An antibody Fv against a DUF2185 domain-containing protein

The target was a DUF2185 domain-containing protein from the Terrabacteria group: MEINKEWKFNDVENTAVFTTMQVINEDMPILYVSHDEEDGAWQFHHGENINIEDAMIVSLAHMVYLDGTLTQLVDLPLGWIATRKSINDSWKKERK

The starting Fv, numbered sequentially along each chain, was: VH: QVQLQESGAELVRPGASVKLSCKASGYTSTNSWMNWVKQRPGQGLEWIGNIYPGDGDTNYNQKFKDKATLTVDKSSNTAYIQLSSPTSEDSAVYYCTRRTHRNIYWGQGTTLTVSA VL: DIQLTQSPALMSASPGEKVTMTCSASSSEGYLYWYQQKPRSSPKPWIYLTDILDSGVPARFSGSGSGTSYSLTISSMEAEDAATYYCQQYEDSVATFGGGTKLELK

Folding the sequences together gives this model.
């Protein structure tokens, strides 16, 4: 299994990011991404009904390894979110 | 484990409407498209269309827009394809296929034979 | 609106030969997948997102590509690799298959 050959995010590979155990352990797709204005953090999760108890912190590289389509969001501005209906749909970007 | 179980082989006369099913088990999310694919004997794969179980939204290949109707029963996790006015051109294997996050699943295929 | 053209439609290779087949896409914005299909079987996922091998796929397989040009390569042909290979692309949940490349053992 391979990470993208060329690293595309401005954030370094080992940047800590938020996700959920459903994405990591339960094969649920990443359908919601935020680039938070408050602290510059990235969140990647499965969408609706997120419980704080399920939150996980992993490296940004780990997320890109799991889903290479996240490189489509390298230019997502601070304070913006991206959502999609399924892993096969285009990202819809909007200000949070 | 995720499985897509398709209905059994069908033999129908021309014009007799037919409805094939694909039941998903082992994965409860409604957040991925269920696709239908046609393959005639000795021929390639043709995408027919898909349906989103969460809201019933559909996309169709224009070639099949007047031939196929896709529906879903969320309570039983079953997707359906109905073929109107079947002809010999509709004799084929019909597959359902679905992507989760890191996996793509295919049903075993349903053989439809339209005979005289 | 995606159209996929696979080349060649039919090819043969002896054991040990390097095999390369191609898939040309009309759009560079989709995700490209490869499937292996043997007679009387459903297609098997083979390569995801251009270059990621499915679990259990032998390491002699690789995928590559960029823009509209993609390829599947077998570094050293084995008898079990004889099959038909299909590329597939999604764009905004609309899917398209290539016409297939049938690979025969020579």
């Amino acid at each position: 299994m391979e990470i993208n050959k060329e690293w595309k995010f401005n954030d370094v590979e080992n940047t800590a990011v938020f996700t959920t155990m459903q994405v990591i352990n339960e094969d649920m797709p990443i359908l919601y991404v935020s680039h938070d204005e408050e602290d510059g953090a990235w969140q990647f999760h499965h969408g609706e009904n997120i419980n704080i108890e399920d939150a996980m912190i992993v490296s940004l590289a780990h997320m890109v390894y799991l889903d290479g389509t996240l490189t489509q969001l390298v230019d997502l501005p601070l304070g913006w979110i991206a959502t999609r209906k399924s892993i096969n749909d285009s990202w819809k970007k909007e200000r949070k | 484990q995720v499985q897509l179980q398709e209905s059994g082989a069908e033999l129908v006369r021309p014009g007799a409407s037919v409805k094939l099913s694909c039941k998903a088990s082992g994965y409860t999310s409604t957040n991925s498209w269920m696709n239908w694919v046609k393959q005639r004997p000795g021929q390639g794969l043709e995408w027919i269309g898909n349906i989103y179980p969460g809201d019933g939204d559909t996309n169709y290949n224009q070639k099949f827009k007047d031939k196929a109707t896709l529906t879903v029963d969320k309570s039983s996790n079953t997707a359906y394809i109905q073929l109107s006015s079947p002809t010999s051109e509709d004799s084929a294997v019909y597959y359902c296929t679905r992507r989760t996050h890191r996996n793509i699943y295919w049903g075993q295929g349903t053989t439809l034979t339209v005979s005289a | 609106d995606i159209q996929l053209t696979q080349s060649p439609a039919l090819m043969s290779a002896s054991p040990g030969e390097k095999v390369t087949m191609t898939c040309s896409a009309s759009s560079s914005e989709g995700y490209l997948y490869w499937y292996q299909q043997k007679p009387r079987s459903s297609p098997k996922p083979w390569i995801y997102l251009t270059d990621i091998l499915d679990s259990g796929v032998p390491a002699r397989f690789s995928g590559s590509g960029s823009g509209t040009s993609y390829s599947l390569t077998i570094s050293s042909m084995e008898a079990e690799d004889a099959a038909t290979y299909y590329c597939q692309q999604y764009e905004d949940s609309v899917a398209t298959f290539g016409g297939g490349t049938k690979l025969e053992l020579k």

All structures and effects on binding described here were computed, and none was measured.

The first step made the replacements heavy-chain Tyr52Glu + light-chain Asp92Ile. Benchmarked against the starting design, the variant ranked far lower for predicted binding. Heavy-chain Tyr52 had rested against target Lys85 and hydrogen-bonded to its backbone, while light-chain Asp92 had hydrogen-bonded to target Ser90. The variant could not be placed reliably on the target, but glutamate lacks the ring and isoleucine the polar side chain that had probably supported those contacts. The starting design remained the incumbent, the best design so far.

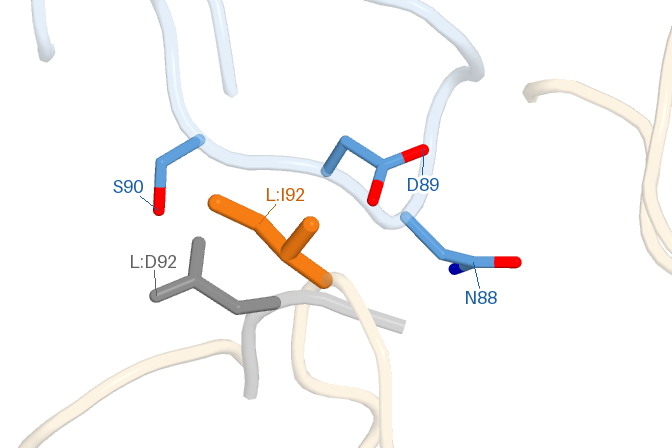
Light-chain Asp92Ile is overlaid on the earlier pose near target Asn88, Asp89 and Ser90, with the old side chain gray, the new one orange and the target residues blue. Dashes in these pictures mark polar contacts in a single prediction; the text follows the consensus of the predictions, so the two can differ.

Once heavy-chain Arg99Thr + His101Arg was introduced, the Fv was predicted to bind more loosely, and the pair was dropped. Heavy-chain Arg99 had leaned on target Ile87. Heavy-chain His101 had nestled against target Asp27 through Ile30 and Leu66, with a hydrogen bond to the Met28 backbone. The new pose was uncertain, though a long arginine may have fitted poorly where a compact ring had been.

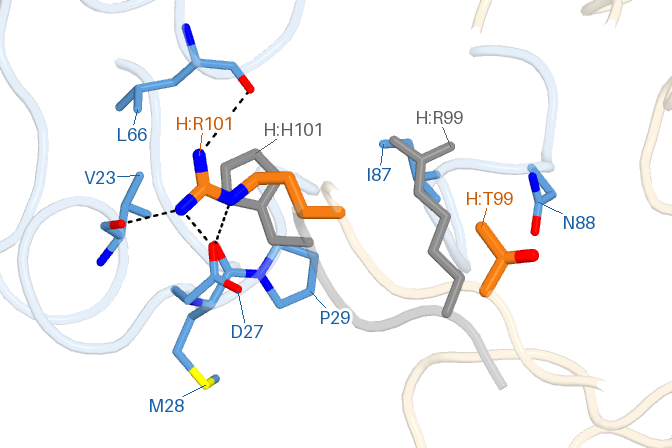
Heavy-chain Arg99Thr + His101Arg is shown with target Asp27, Met28, Leu66 and Ile87.

With heavy-chain Tyr105Phe + light-chain Tyr33Met in place, the Fv roughly matched the incumbent in predicted binding. The tyrosines had only grazed target Asp27 and Asn88, respectively, and neither new residue held a contact. Little seemed to depend on these marginal interactions, and the incumbent stayed.

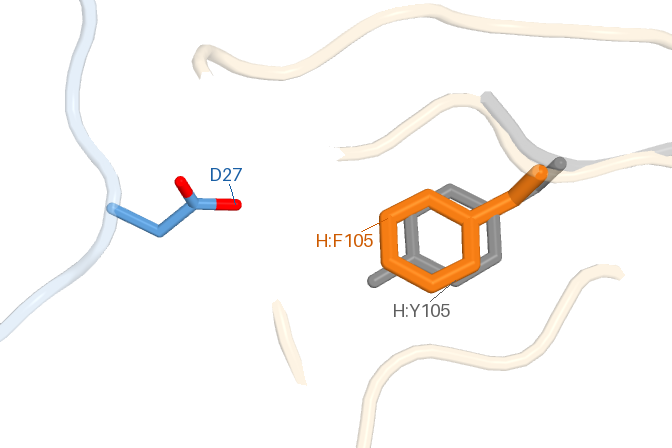
Heavy-chain Tyr105Phe is shown with target Asp27.

Heavy-chain Trp33His + Asn103Ala ranked below the incumbent for predicted binding and was set aside. Heavy-chain Trp33 had lain against target Lys85 and hydrogen-bonded to Ser86 and Asp89, while heavy-chain Asn103 had bonded to target Asp27. Shrinking both side chains may have weakened these interactions, but no dependable structure emerged to show it.

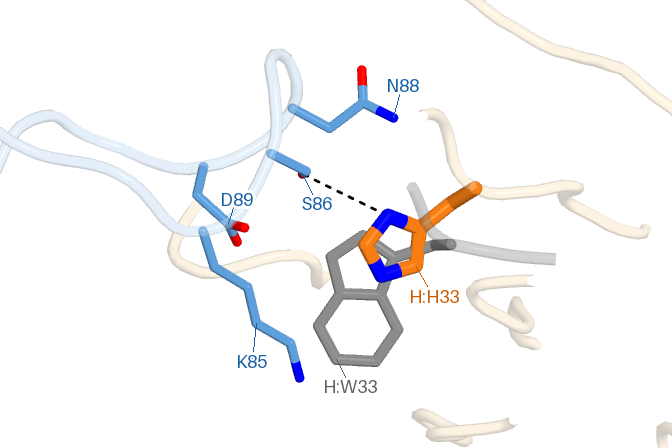
Heavy-chain Trp33His is shown with target Lys85, Ser86, Asn88 and Asp89.

Once heavy-chain Asn103Ser + light-chain Asp92Glu was made, modelled binding was looser, so neither replacement was kept. Both preserved polarity but altered reach, one shortening the partner of target Asp27 and the other lengthening that of target Ser90. Hydrogen bonds are sensitive to distance, which offered a possible explanation, although the variant's placement was unresolved.

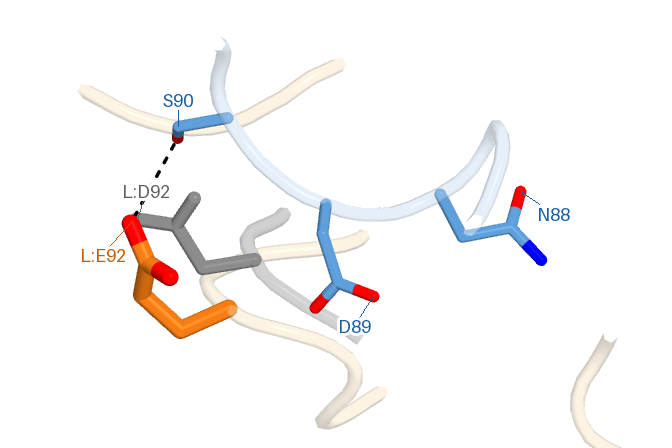
Light-chain Asp92Glu appears beside target Asn88, Asp89 and Ser90.

With heavy-chain Trp33Tyr + Gly54Lys in place, the Fv was predicted to outperform the incumbent. Heavy-chain Gly54, in CDR-H2, had made no lasting contact, whereas lysine reached target Glu48 and formed a salt bridge. In CDR-H1, tyrosine gave up the tryptophan's hydrogen bonds and its contact with target Lys85, settling against Ser86. Elsewhere, heavy-chain Arg102 gained a backbone hydrogen bond with target Leu66, and light-chain Tyr48 and Leu49 engaged target Gly68. The new charge pair and the wider adjustment could both have helped. Both replacements were carried forward.

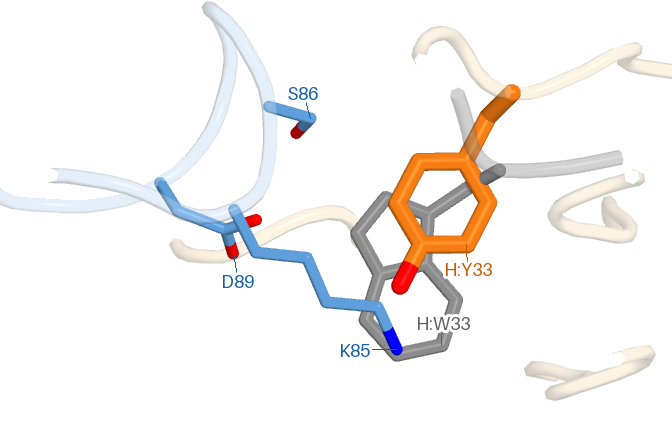
Heavy-chain Trp33Tyr is shown with target Lys85, Ser86 and Asp89.

Against this new incumbent, heavy-chain Tyr33Phe + Arg99Gly ranked far lower for predicted binding and was discarded. The step took the hydroxyl from the ring beside target Ser86 and removed the whole side chain that had covered target Ile87. Glycine may also have made CDR-H3 more flexible, but without a trustworthy pose the cause remained open.

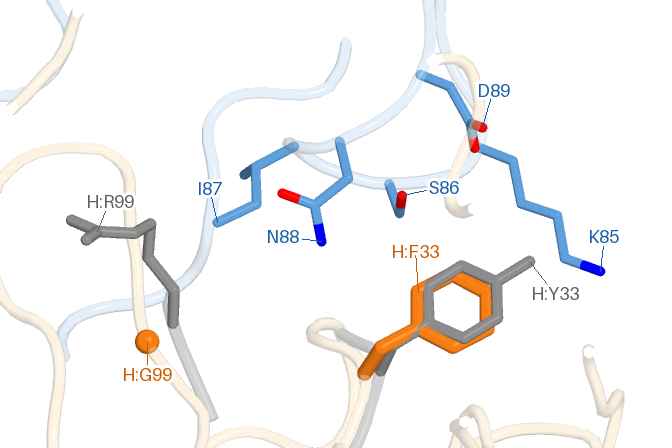
Heavy-chain Tyr33Phe + Arg99Gly is shown along target Lys85 through Asp89.

Once heavy-chain Asn103Val + light-chain Asp92Asn was introduced, the Fv was predicted to bind more tightly. Heavy-chain Asn103 by then only brushed target Asp27, so valine, which made no stable contact, sacrificed little. Light-chain Asn92 kept hydrogen bonds to target Ser90 and the Asn88 backbone, lost the one to the Ser90 backbone, and removed a negative charge from beside target Asp89. Heavy-chain Thr100 gained packing against target Met28 and Pro29, while heavy-chain His101 and Tyr105 lost hydrogen bonds to target Asp27. Either reduced repulsion or a reseated CDR-H3 might have produced the gain. This variant became the incumbent.

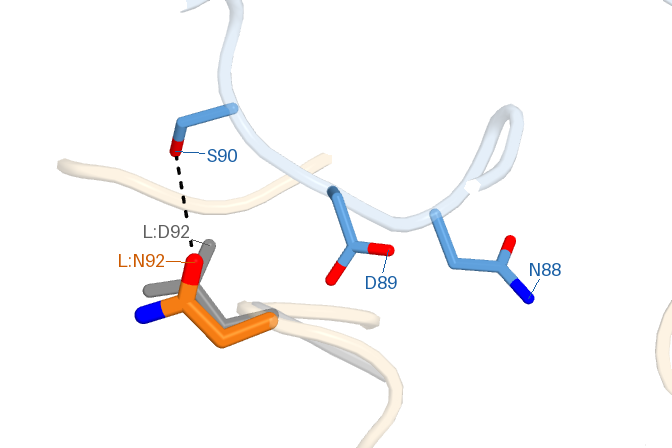
Light-chain Asp92Asn appears beside target Asn88, Asp89 and Ser90.

With heavy-chain Asp57Ser + His101Tyr in place, predicted binding fell far short of the incumbent, which was retained. Serine could not reproduce the salt bridge from heavy-chain Asp57 to target Lys85. Tyrosine may have been too large for the histidine's niche among target Val23, Asp27, Met28 and Leu66. Both explanations rested on the old contacts, since the new arrangement was uncertain.

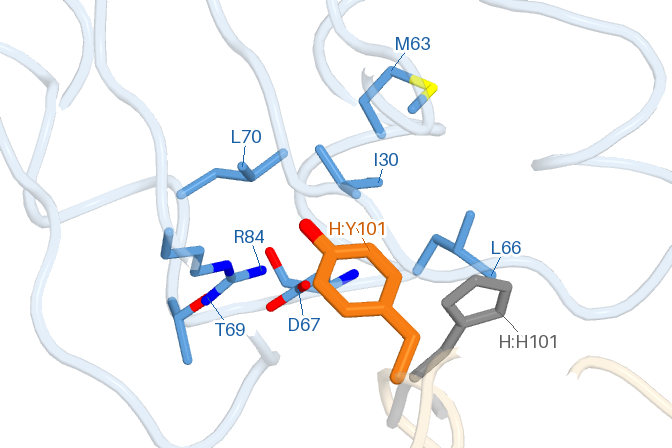
Heavy-chain His101Tyr is overlaid on the earlier pose near target Ile30, Met63, Leu66 and Asp67.

Benchmarked against the incumbent, heavy-chain Thr28Arg + Tyr33Gln ranked lower for computed binding and was not kept. The threonine had skimmed target Asp27, yet arginine found no steady partner on that acidic stretch. Glutamine traded the ring's packing for hydrogen bonds to target Ser86 and Asn88. Meanwhile, heavy-chain Tyr27 and Thr100 lost their hold on target Glu26 and Asp27, respectively. The added polar bonds apparently did not repay these losses.

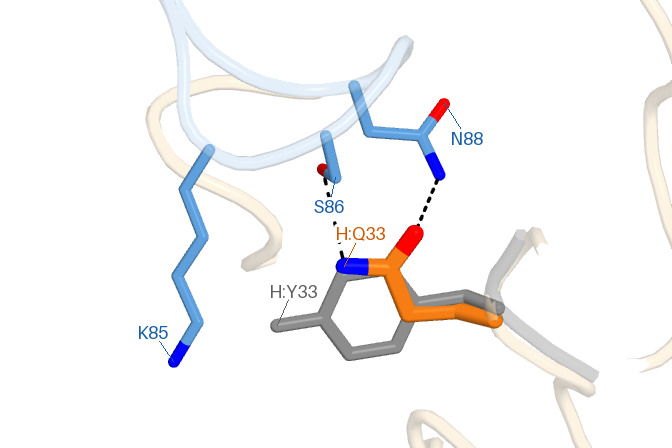
Heavy-chain Tyr33Gln is shown with target Lys85, Ser86 and Asn88.

Once light-chain Tyr31Phe + Asn92Asp was made, modelled binding tightened. Phenylalanine lost the tyrosine's hydrogen bond to target Gln72 but still lay against Thr69 and Gln72 and now also met Asn88, suggesting that the ring mattered more than the hydroxyl. The restored light-chain Asp92 regained its bond to the backbone of target Ser90, despite the like charge of nearby Asp89. Each of aspartate and asparagine had thus appeared in an improved pair, so neither could be called superior. The variant became the incumbent.

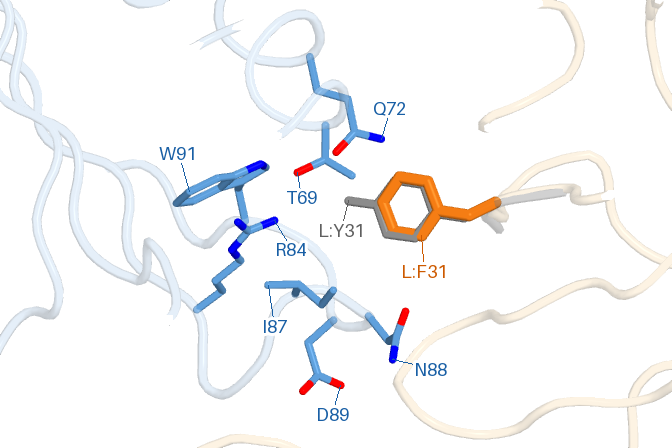
Light-chain Tyr31Phe is shown among target residues including Thr69, Gln72 and Asn88.

With light-chain Leu49Phe + Asp92Asn in place, the Fv was predicted to underperform the incumbent by a wide margin, and the pair was rejected. Phenylalanine kept the leucine's contacts with target Gly68 and Thr69 and added Asp67, but neighbouring light-chain Tyr48 lost its packing and hydrogen bond at target Gly68. Light-chain Asn92 now only grazed target Asp89 and Ser90. Because asparagine had been tolerated there earlier, the bulkier ring was the likelier cause, perhaps by shifting the light chain on the target helix.

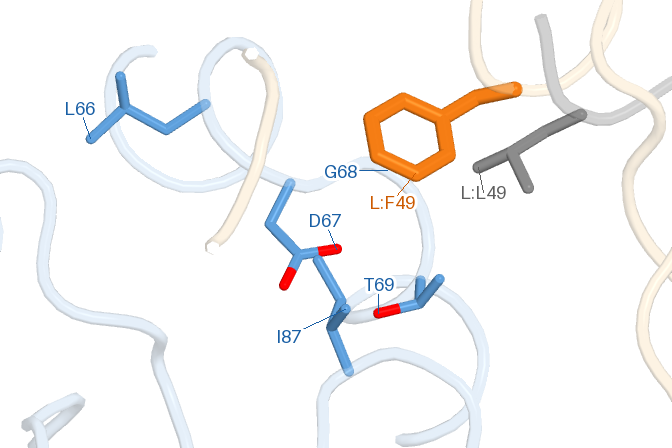
Light-chain Leu49Phe is shown with target Leu66 through Thr69 and Ile87.

Heavy-chain His101Arg + light-chain Glu91Tyr ranked far below the incumbent for predicted binding and was dropped. No reliable complex was obtained. Light-chain Glu91 had scarcely reached target Asn88, whereas heavy-chain His101 had fitted against target Asp27, Met28 and Leu66, so suspicion fell mainly on the loss of histidine.

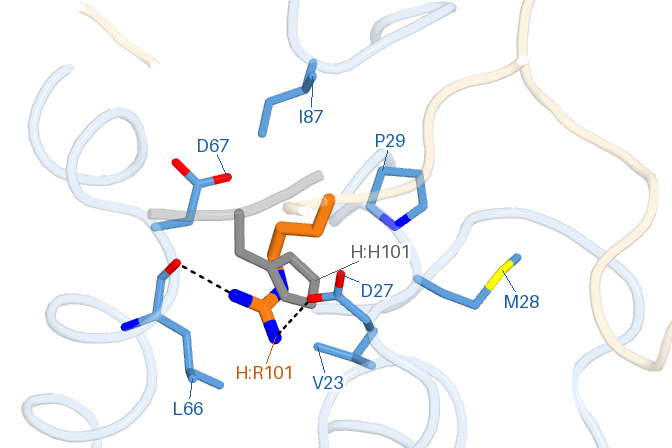
Heavy-chain His101Arg is shown with target Val23, Asp27, Met28 and Leu66.

Once heavy-chain Asn31Tyr + His101Arg was introduced, the Fv was expected to bind far more loosely, and the incumbent stood. Tyrosine retained the asparagine's packing against target Pro29 and Leu31, added Met28 and hydrogen-bonded to Glu48. Arginine formed a salt bridge with target Asp27 and bonded to the Val23 and Met28 backbones. These attractive contacts did not explain the result. Possible costs were that arginine no longer touched target Leu66, and that heavy-chain Val2, Ser29 and Thr100 lost packing around target Asp27 and Met28.

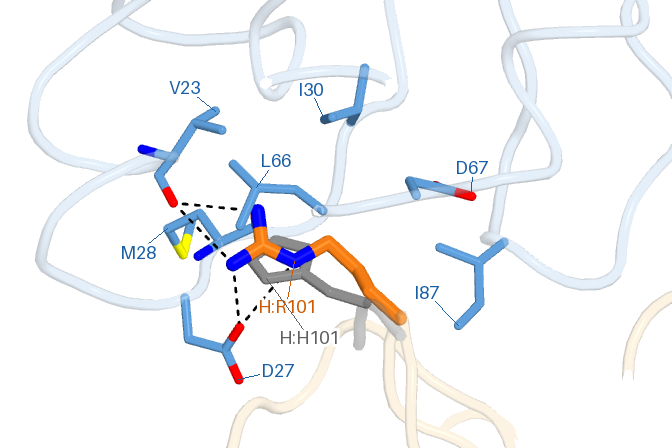
Heavy-chain His101Arg appears among target Val23, Asp27, Met28, Leu66 and Asp67.

With heavy-chain Arg99Thr + light-chain Gly30Asp in place, the Fv trailed far behind the incumbent in predicted binding and was set aside. Threonine still touched target Ile87, and aspartate gained a hydrogen bond to target Gln72 where glycine had had no steady contact. However, heavy-chain Thr100 came away from target Met28 and Pro29, and heavy-chain Val2 from target Asp27. The arginine may therefore have helped to position CDR-H3 as well as touching the target.

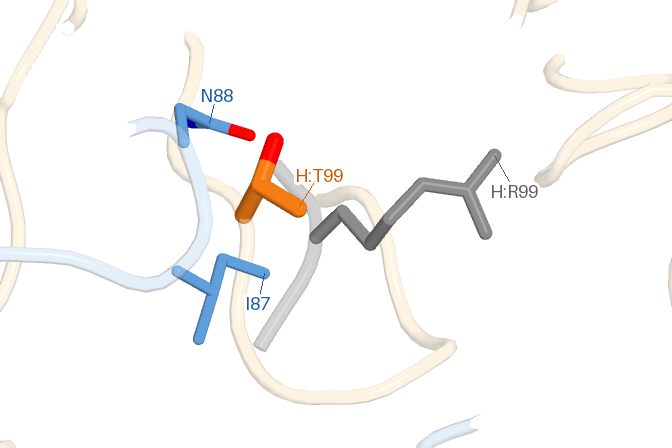
Heavy-chain Arg99Thr is shown with target Ile87 and Asn88.

Benchmarked against the incumbent, heavy-chain His101Arg + light-chain Ile52Asn ranked far lower for modelled binding and was discarded. Its position on the target could not be established. Light-chain Ile52 had made no persistent contact, which again pointed to the histidine's close fit beside target Met28 and Leu66.

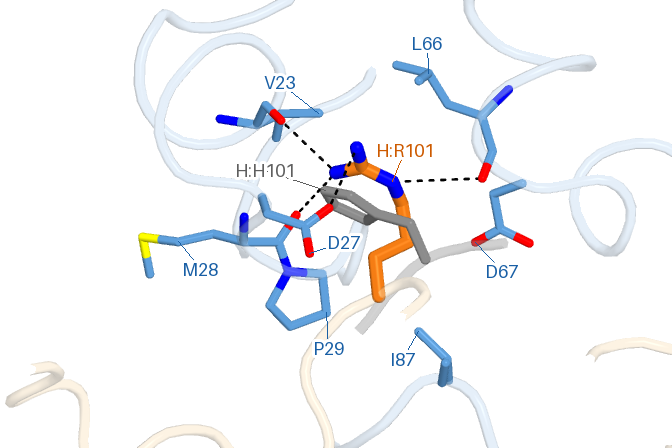
Heavy-chain His101Arg is shown near target Asp27, Met28, Pro29 and Leu66.

Once heavy-chain Tyr33Lys + light-chain Leu49Ser was made, predicted binding became much weaker, and neither replacement was kept. A flexible cation took the place of the ring against target Ser86, and a small polar group that of the leucine against target Gly68 and Thr69. Lost packing in both chains was a plausible cause, although the pose was too uncertain to confirm it.

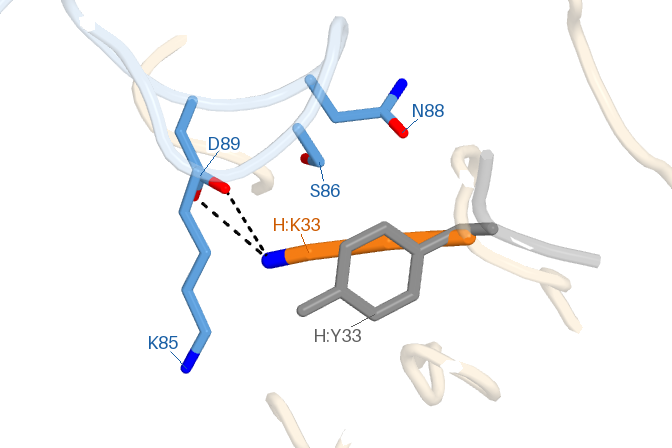
Heavy-chain Tyr33Lys is shown with target Lys85, Ser86, Asn88 and Asp89.

With heavy-chain Tyr27Phe + light-chain Asp92Trp in place, the Fv was predicted to underperform the incumbent greatly and was rejected. Heavy-chain Tyr27 had rested on target Glu26, and phenylalanine preserved its ring. Tryptophan was the more drastic change, putting bulk where aspartate had hydrogen-bonded along the target loop from Asn88 to Ser90. It may have crowded that loop, but no credible pose was found.

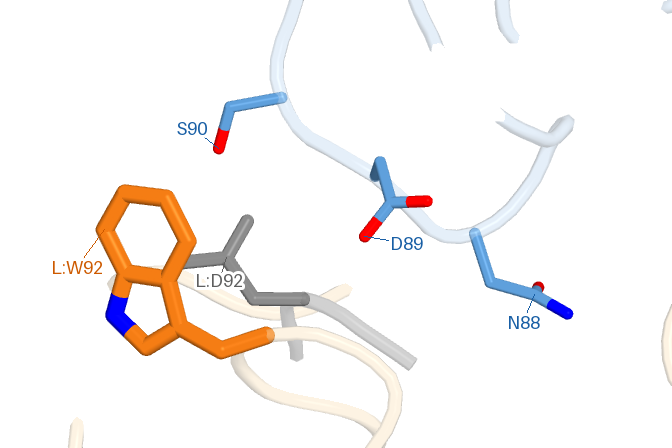
Light-chain Asp92Trp is overlaid on the earlier pose near target Asn88, Asp89 and Ser90.

The best design overall carried heavy-chain Trp33Tyr + Gly54Lys + Asn103Val and light-chain Tyr31Phe. It ranked far above the start for predicted binding, and its interface was modelled with confidence.

Its sequence was: VH: QVQLQESGAELVRPGASVKLSCKASGYTSTNSYMNWVKQRPGQGLEWIGNIYPKDGDTNYNQKFKDKATLTVDKSSNTAYIQLSSPTSEDSAVYYCTRRTHRVIYWGQGTTLTVSA VL: DIQLTQSPALMSASPGEKVTMTCSASSSEGFLYWYQQKPRSSPKPWIYLTDILDSGVPARFSGSGSGTSYSLTISSMEAEDAATYYCQQYEDSVATFGGGTKLELK

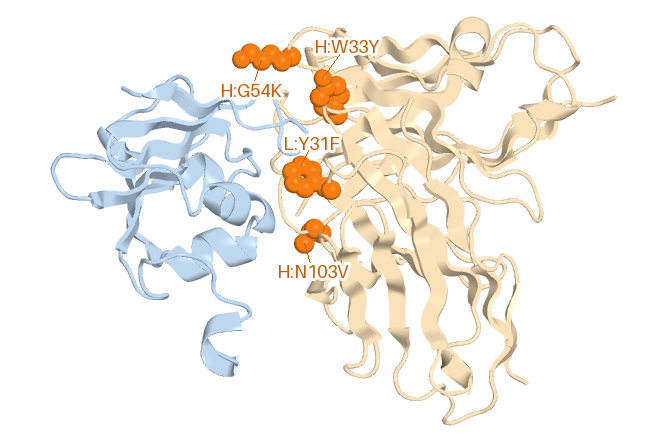
The whole final complex is shown with the target pale blue, the Fv pale orange and the side chains that differ from the start as orange spheres.

Taken together, the predictions favored a binder that engaged the target at Glu26 to Leu31, Tyr65 to Gln72 and Lys85 to Ser90, although the pairing of replacements left each individual preference an inference. In the heavy chain, CDR-H3 did best with a compact His101 between target Met28 and Leu66, flanked by Thr100 against target Asp27 to Pro29, Arg102 against target Tyr65 and a long Arg99 over target Ile87. CDR-H2 supplied complementary charges, with heavy-chain Lys54 facing target Glu48, and heavy-chain Asp55 and Asp57 joining the Tyr52 ring around target Lys85. Tyrosine was favored at heavy-chain position 33, while position 103 needed no polar contact. In the light chain, the preferred set was an aromatic ring at 31 and a moderately sized leucine at 49, beside Tyr48, against the target helix. A small hydrogen-bonding residue at light-chain 92, together with Tyr90 and Ser93, held the target loop around Asn88.

The predictions disfavored variants that enlarged heavy-chain His101, shortened heavy-chain Arg99, removed the ring at heavy-chain 33, stripped target Lys85 of a partner, or changed the size of light-chain residue 49 or 92. New hydrogen bonds and salt bridges accompanied better predicted binding when the surrounding packing held, but not when established contacts around target Asp27, Met28 or Gly68 were lost.